The surface this antibody Fv covers is a stretch of helices and connecting loops on a TPR-like protein from Coprinellus micaceus, of which the sequence here may be a single domain. It offers a cluster of acidic side chains, some nonpolar patches and a basic loop.

Target: MECIMDLEESIWRLREALSLCPPGHEDLSDLLNELAWNLTSRYEAQGLVLDLEESIRLGRESLALQPVGHPGREHSLDTLAKSLHFKPENLDEALQRSRESVSLASPKRSSYCEILMNLANILLRHHERSGAADELEEAISICAEALSLWKATHPLHPKLLALQPFASLRKASFSRSDEVGA

Starting binder: VH: QVQLQESGPGLVKPSETLSLTCTVSGYFSPAGYSLGWIRQPPGKGLEWIGSIDHKGKTYYNPSLKTRVTISVDTSKNQFSLKLSSVTAADTAVYYCARLSSRYGTYPSYGRGYREIWGQGTMVTVSS VL: QSALTQPPSASGSPGQSVTISCTGTSSDVGSLDYLSWYQQHPGKAPKLMIYEDVPVNSGVPDRFSGSKSGNTASLTVSGLQAEDEADYYCSSLAGNGRWVFGGGTKLTVL

Computed backbone of the complex, before any changes:
């Protein structure tokens, strides 16, 4: 409840900022991406499909303003990939966008682990449709990499250990092992 | 483009309140940033005074917090610093800045690349 | 004393490399979140050079680089030039929204 009220205020303020932003302003793509991220977060909380659809549109607009080399490009790709993956028909594109985001991301940046975790989540959703064992194995490897980076630098990040991809990968890995053993 | 400019009296008497204004020109994006004040006494290092985020929450240097107020006037595109009970130790160049913030649902913006500082204004505390 | 500790001075000859350290001395800055490096010439405002170990834009020469290990960050200036003579500050954002600056390092080009 508190998280949703903060989210609604952020969305309202971002829409106001966007309405005042001149065409071609250097902050425009960052504003679009921020709004898209918040709309997908509200979709996750409330299931409002119109928020998800608007998020995808804004994410595409943001990315169109960010050529290769733009410092915000990996973040816009990550946001768009997350929004896309909620719709089964978009899973192939979601995976493509997420892989490009990871390829641009620097392990030195604080965002790297979260970008990796988004890719892991998208691989799990794609694997559920494709059945490809390689995708599950890749998702497990990515989560292991993310966990090793956070354990090495910050032992007080229980948020990382509770992330949905870790829980889903733990469950999926356990289920495959049980099916073979049982 | 965004520009920040400090203004206010260059001379303040001891025990009085130092009052500075930072005027933001051009379009100002609220997302992912805080508005802050930093000072530098002559010949010394940088000291963060405090900041205010896009939700209006203030953060203050613990060593100054009993004397500092930061506020925003959105109708004038301005934010201000008040530092009460000044002494000669408060003589410094005062900078306003748009600084990175960790508040929000997306923790990693790379927003450092869009940090903006004013040119600074000298404030002398003297009789 | 700042919670980010820097040596007060460093020096090198033209063409050499110099490394300036920045160490987090408390638990709330030891992770060095948003670790940044500023260059300041006399009479000028600080200029952000390095953000999370990389130059902030193409206007920052490639000879400026950052690294971080544990609670210590390093700024390396390779191929030292006369215009690199300046004061250098590290900064970090503590988890409770407080910015912290290091005490500064005066770099002298011999």
């Amino acid at each position: 409840m508190e998280c949703i009220m903060d989210l609604e205020e952020s969305i309202w303020r971002l829409r106001e900022a966007l309405s005042l932003c001149p065409p071609g302003h250097e902050d425009l793509s960052d504003l679009l991406n921020e709004l898209a991220w918040n709309l997908t977060s509200r979709y996750e909380a409330q299931g409002l499909v119109l928020d998800l659809e608007e998020s995808i549109r804004l994410g595409r607009e943001s990315l169109a303003l960010q050529p290769v080399g733009h410092p915000g490009r990996e973040h816009s790709l990550d946001t768009l990939a997350k929004s896309l993956h909620f719709k089964p028909e978009n899973l192939d594109e979601a995976l493509q966008r997420s892989r490009e985001s990871v390829s641009l991301a620097s392990p030195k940046r604080s965002s790297y682990c979260e970008i990796l975790m988004n890719l892991a989540n998208i691989l799990l959703r794609h694997h559920e449709r494709s059945g490809a064992a390689d995708e599950l194995e890749e998702a497990i490897s990515i989560c292991a990499e993310a966990l090793s980076l956070w354990k090495a630098t910050h032992p007080l990040h229980p948020k990382l250990l509770a992330l949905q991809p870790f829980a889903s990968l733990r469950k999926a890995s356990f289920s495959r092992s049980d099916e073979v053993g049982a | 483009q965004v520009q920040l400019q400090e203004s206010g009296p260059g001379l303040v008497k001891p025990s009085e309140t130092l009052s500075l204004t930072c005027t933001v020109s051009g379009y100002f994006s609220p997302a992912g940033y805080s508005l802050g004040w930093i000072r530098q006494p002559p010949g010394k290092g940088l000291e963060w005074i405090g900041s205010i985020d896009h939700k209006g929450k203030t953060y203050y240097n613990p060593s100054l917090k009993t004397r500092v107020t930061i506020s925003v006037d959105t109708s004038k595109n301005q934010f201000s610093l008040k530092l009460s009970s000044v002494t000669a130790a408060d003589t410094a160049v005062y900078y306003c800045a748009r600084l990175s913030s960790r508040y929000g649902t997306y923790p990693s913006y790379g927003r450092g690349y869009r940090e903006i500082w004013g040119q600074g204004t000298m404030v002398t505390v003297s009789s | 004393q700042s919670a980010l500790t820097q040596p007060p001075s460093a020096s090198g000859s033209p063409g050499q490399s110099v490394t300036i350290s920045c160490t987090g001395t408390s638990s709330d800055v030891g992770s060095l979140d948003y670790l940044s490096w500023y260059q300041q010439h006399p009479g000028k405002a600080p200029k952000l050079m390095i953000y999370e170990d990389v130059p902030v834009n193409s206007g920052v020469p490639d000879r400026f680089s950052g690294s971080k290990s544990g609670n210590t960050a390093s700024l390396t200036v390779s191929g030292l030039q006369a215009e690199d003579e300046a004061d250098y500050y590290c900064s970090s954002l503590a988890g409770n929204g407080r910015w912290v600056f290091g005490g500064g390092t005066k770099l002298t080009v011999l």

Binder residues are marked HC (heavy chain) or LC (light chain), and unmarked residues are the target's. Numbering runs sequentially along each chain. Every structure and outcome here comes from computational prediction, and none has been measured.

At the start, HC Y27 lies against a helix and loop around A17, HC R98, HC R111 and HC R114 meet the acidic cluster, and LC CDR2 touches K108 to S110. Each step modifies the incumbent, the best design so far, and is compared with it.

Step 1 is LC Y34N, after which predicted binding is, tentatively, unchanged. The CDR1 tyrosine only grazes S110, and asparagine makes no lasting contact, so the ring seems to contribute little. The incumbent stays.

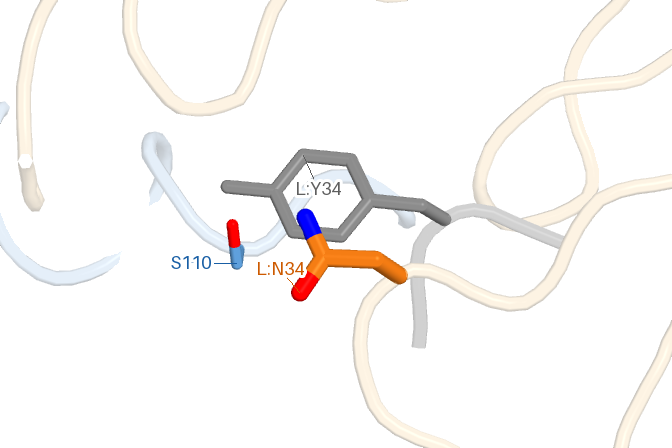
LC Y34N beside S110, with the old side chain gray, the new one orange and target residues blue. The close-ups each come from a single predicted structure, whose polar contacts are dashed; the text goes by what most predictions agree on, which may be fewer bonds.

Step 2 applies HC Y27N, and binding is predicted to be reduced. This CDR1 tyrosine hydrogen-bonds to the A17 backbone and nestles against A17, L20, C21, P22, H25 and L31. With asparagine, the binder cannot be placed reliably. A small polar group probably cannot cover this largely nonpolar patch, and the tyrosine is kept.

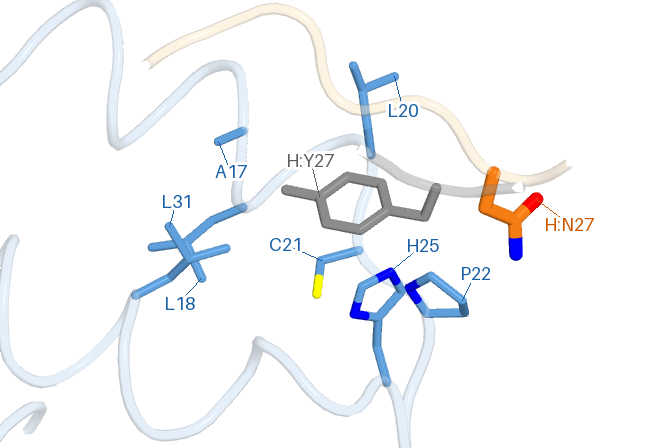
HC Y27N with A17, L18, L20, C21, P22, H25 and L31.

Step 3 combines HC Y27L with LC E52W, and the binder's modelled hold loosens. Leucine is nonpolar but lacks the tyrosine's reach and hydroxyl. Tryptophan replaces a CDR2 glutamate that leans on R109 and hydrogen-bonds to S110. The variant's placement is uncertain, and either substitution could be responsible. Neither is kept.

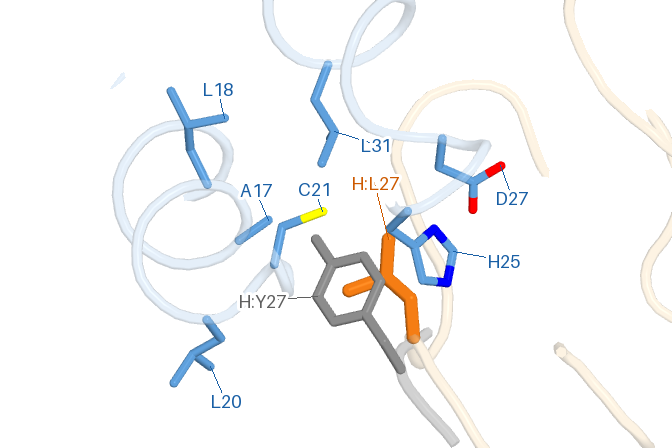
HC Y27L laid onto the earlier design's pose, with A17, L18, L20, C21, H25, D27 and L31.

For step 4, HC S108A, the prediction is that binding is flat. Neither residue makes a stable contact from this CDR3 position. Contacts appear elsewhere, including a backbone hydrogen bond from HC H54 to R13, but bring no clear benefit. The serine stays.

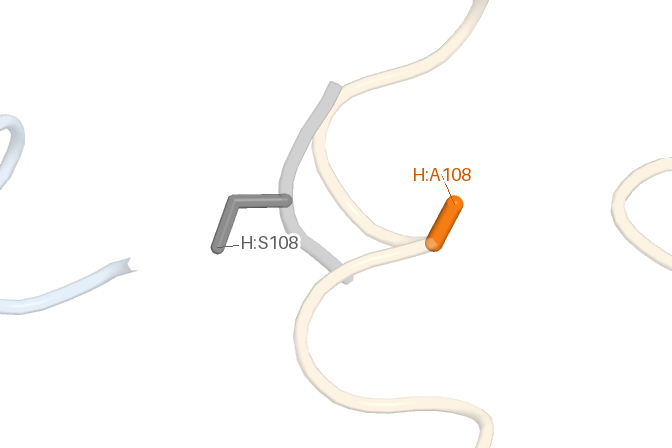
HC S108A, with the old binder laid onto the new pose and no target residue close enough to draw.

Step 5 pairs HC A31R with LC V54W, and predicted binding is, tentatively, reduced. The alanine rests against E34 and the valine against R109. Arginine might seem a natural partner for E34, but no trustworthy pose emerges to show whether they meet. Either larger side chain may fit poorly, and both are dropped.

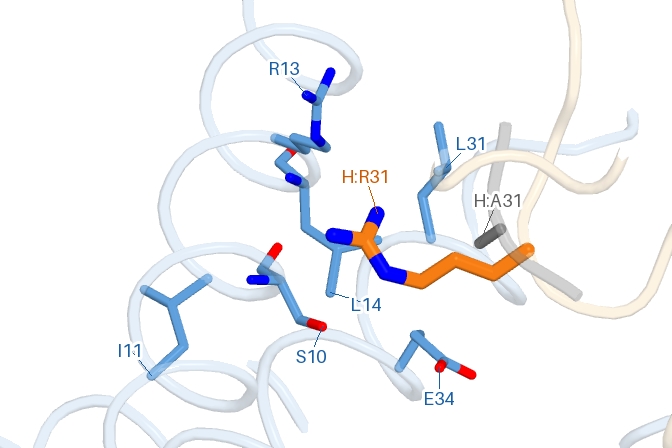
HC A31R laid onto the earlier design's pose, with S10, I11, R13, L14, L31 and E34.

Step 6 applies LC D53V, and binding is expected to weaken. This CDR2 aspartate lies against K108, and with valine the model cannot settle on a placement. A negative charge plausibly suits the basic loop even without a defined salt bridge. The aspartate remains.

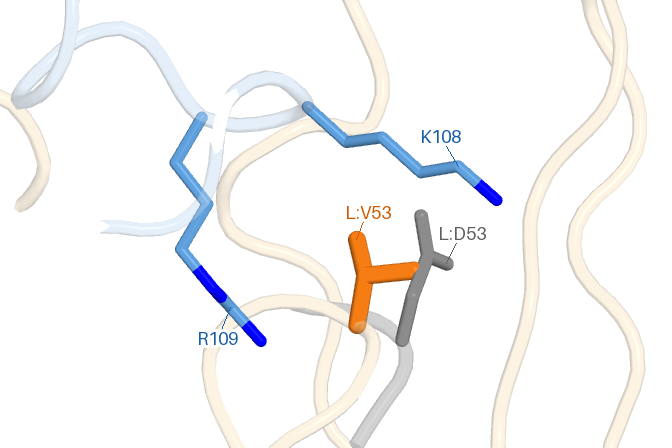
LC D53V with K108 and R109.

Step 7 joins HC Y27N to HC T105L, and the predicted grip slackens. The CDR3 threonine only brushes N38, and the variant has no dependable pose. Since HC Y27N does the same alone, this says little about the leucine. The starting design is still the incumbent.

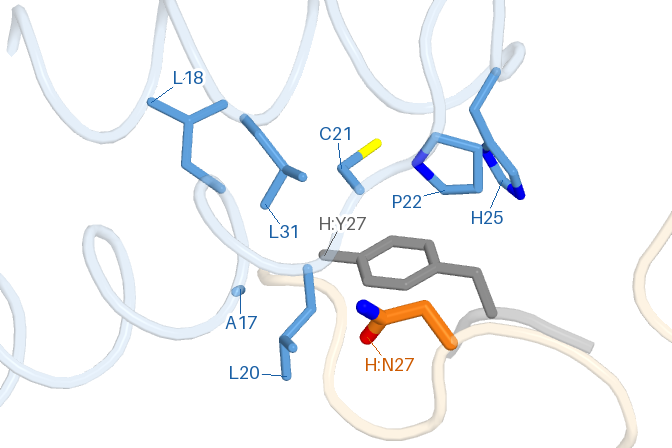
HC Y27N laid onto the earlier design's pose, with A17, L18, L20, C21, P22, H25 and L31.

For step 8, HC S101D with HC T105S, predicted binding is up. Neither new CDR3 residue holds a contact, and the faint touch on N38 disappears. Elsewhere, HC Y33 gains a hydrogen bond to D30, while HC Y106 gains a backbone hydrogen bond to W37 and contact with S111. The pair may act indirectly, through loop shape. It enters the incumbent.

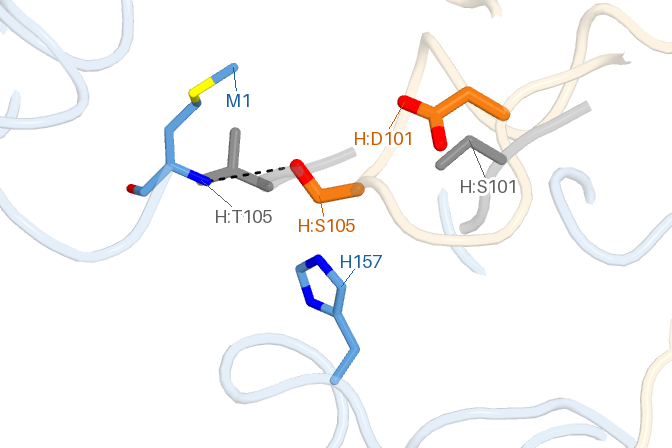
HC T105S and HC S101D with M1 and H157, the old binder laid onto the new pose.

Step 9 makes HC A31W and HC R114K, and predicted binding is, tentatively, improved. Where alanine touches E34, tryptophan spreads over S10, R13 and L14. At the end of CDR3, lysine keeps the arginine's hydrogen bond to the E26 backbone and its salt bridge to D30, gives up H70 and adds a salt bridge to D27. A few contacts lapse, including HC Y33 with D30. Broader coverage or better charge pairing could explain the gain, and both substitutions are carried forward.

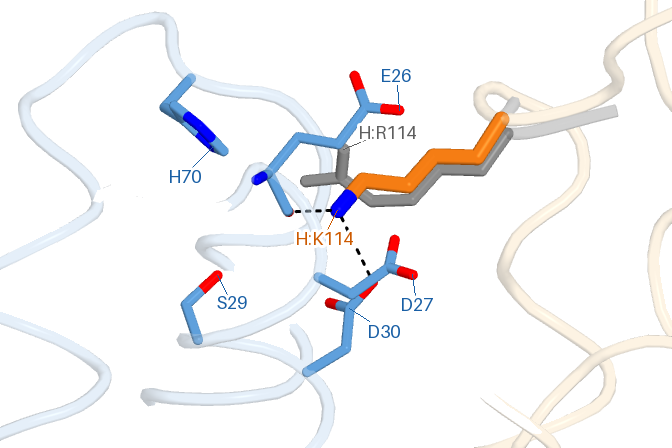
HC R114K with E26, D27, S29, D30 and H70.

Step 10 applies HC Y106P, and binding is predicted to fall sharply. This CDR3 tyrosine contacts W37, H75, S111 and E114 and hydrogen-bonds to D78. Proline retains only W37 and E114, and hydrogen bonds from HC S108, HC Y109 and HC Y113 also vanish. Losing the aromatic side chain while constraining the backbone probably unsettles much of the loop. The incumbent stands.

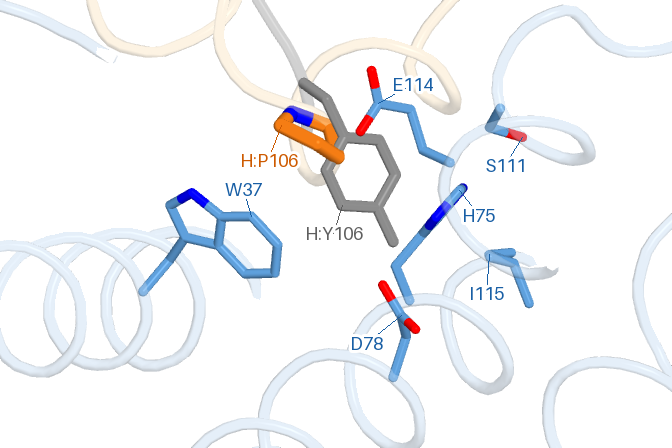
HC Y106P with W37, H75, D78, S111, E114 and I115.

Step 11 combines HC S29A with LC Y34H, and the modelled hold loosens greatly. Alanine loses the CDR1 serine's contact with D27, and histidine loses the faint one with S110. The binder shifts, gaining a salt bridge from HC K55 to E9 but losing the hydrogen bonds from HC S108 to E34. Step 1 casts some suspicion on the serine change, although histidine is untested alone. Both are discarded.

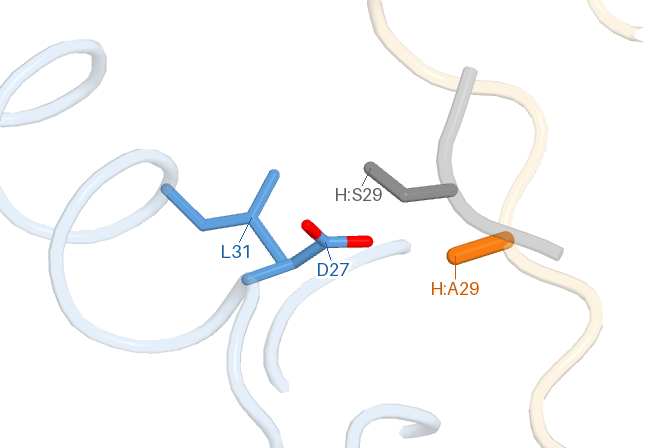
HC S29A with D27 and L31.

For step 12, HC Y103G with HC P107Y, predicted binding is far down. HC position 103 has no stable contact either way. The proline sits against E34 and W37, whereas the new tyrosine keeps W37 and reaches H75 and D78, partners of HC Y106, which itself loses H75 and S111. The tyrosines may compete, or CDR3 may become too flexible with a glycine added and a proline removed. The pair is rejected.

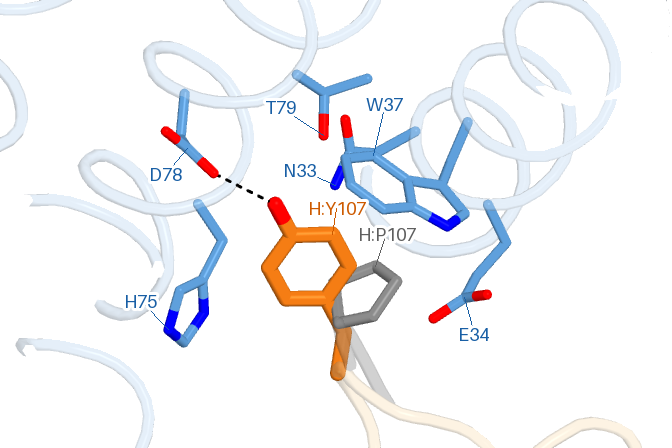
HC P107Y with N33, E34, W37, H75, D78 and T79.

Step 13 is HC G112P, after which predicted binding is, tentatively, improved. Glycine has no lasting contact and proline merely skims R109, but HC Y106 gains a hydrogen bond to H75 and framework residue HC V2 engages E26. Proline may steady CDR3 in a useful shape, here without removing a contacting side chain. This becomes the incumbent.

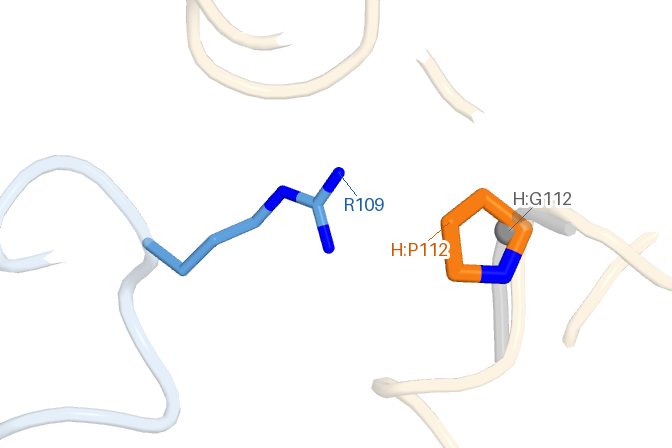
HC G112P beside R109.

Step 14 applies HC Y109K and LC P55F, and binding is expected to be much weaker. The CDR3 tyrosine touches S110 and S111 and hydrogen-bonds to E114, while lysine meets W37 and forms salt bridges to D78 and E114. Phenylalanine lies along K108 to S110 but loses the proline's backbone hydrogen bond to R109. The binder moves, breaking links to E2, D27 and H75, which apparently outweighs the attractive new contacts. Neither is adopted.

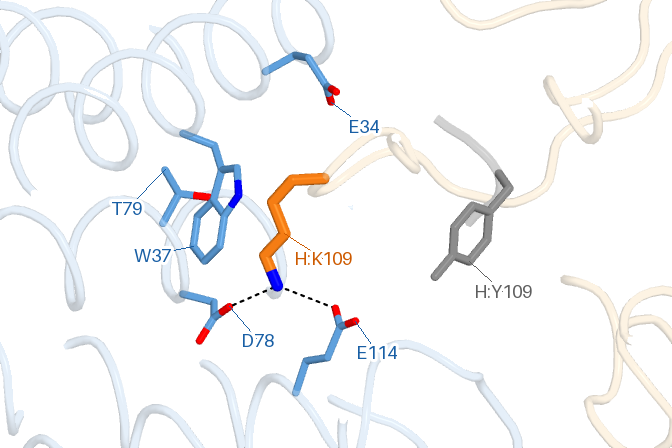
HC Y109K with E34, W37, D78, T79 and E114, the old binder laid onto the new pose.

Step 15 brings HC R102P and HC G104L, and the predicted hold loosens. Neither original CDR3 residue has a stable contact, and of the replacements only proline grazes the target, at K159. HC V2 loses E26 and HC Y27 loses L31, while CDR1 gains other contacts. These exchanges do not clearly explain the result. The incumbent stays.

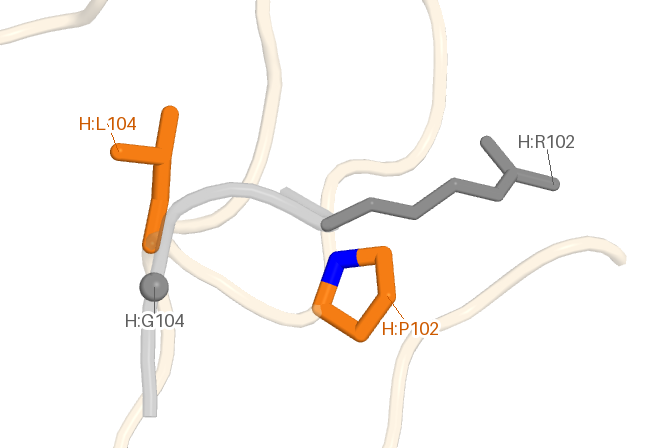
HC R102P and HC G104L, with no target residue close enough to draw.

The best design is the one from step 13, carrying HC A31W, HC S101D, HC T105S, HC G112P and HC R114K. Its predicted binding is far better than the starting design's, with moderate confidence in the modelled interface.

Final binder: VH: QVQLQESGPGLVKPSETLSLTCTVSGYFSPWGYSLGWIRQPPGKGLEWIGSIDHKGKTYYNPSLKTRVTISVDTSKNQFSLKLSSVTAADTAVYYCARLSDRYGSYPSYGRPYKEIWGQGTMVTVSS VL: QSALTQPPSASGSPGQSVTISCTGTSSDVGSLDYLSWYQQHPGKAPKLMIYEDVPVNSGVPDRFSGSKSGNTASLTVSGLQAEDEADYYCSSLAGNGRWVFGGGTKLTVL

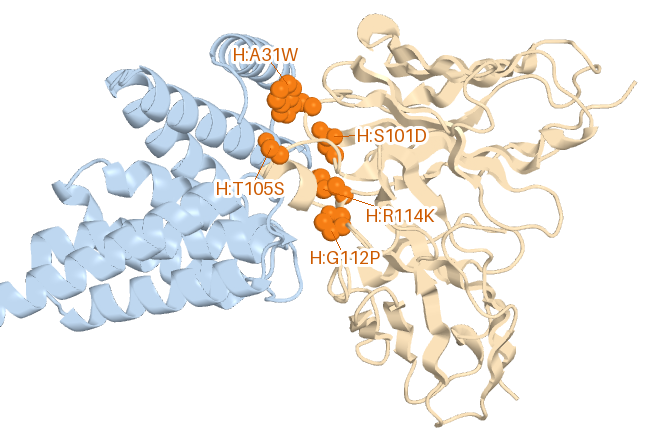
The final complex, with the target pale blue, the binder pale orange and side chains that differ from the start as orange spheres.

The predictions favor tyrosine at HC 27 for the patch around A17 and L20, and at HC 106 for W37, H75 and D78. The best model also places tryptophan at HC 31 over L14 and L31, and tyrosines at HC 109 and HC 113 that hydrogen-bond to E114 and D30. Charges are complementary: HC R98, HC R111 and HC K114 meet D27, D30 and E34, while LC E52 and LC D53 lie along the basic loop. Within HC CDR3, proline is favored at 112, as are aspartate at 101 and serine at 105 as a pair.

The predictions argue against shrinking the tyrosines at HC 27 and HC 106 or making LC D53 nonpolar. More cautiously, since the evidence comes from paired substitutions, they discourage bulky aromatics in LC CDR2 and replacing HC S29, HC P107 or HC Y109. New contacts appear most useful when they leave the existing ones around HC Y106 and the acidic cluster largely intact.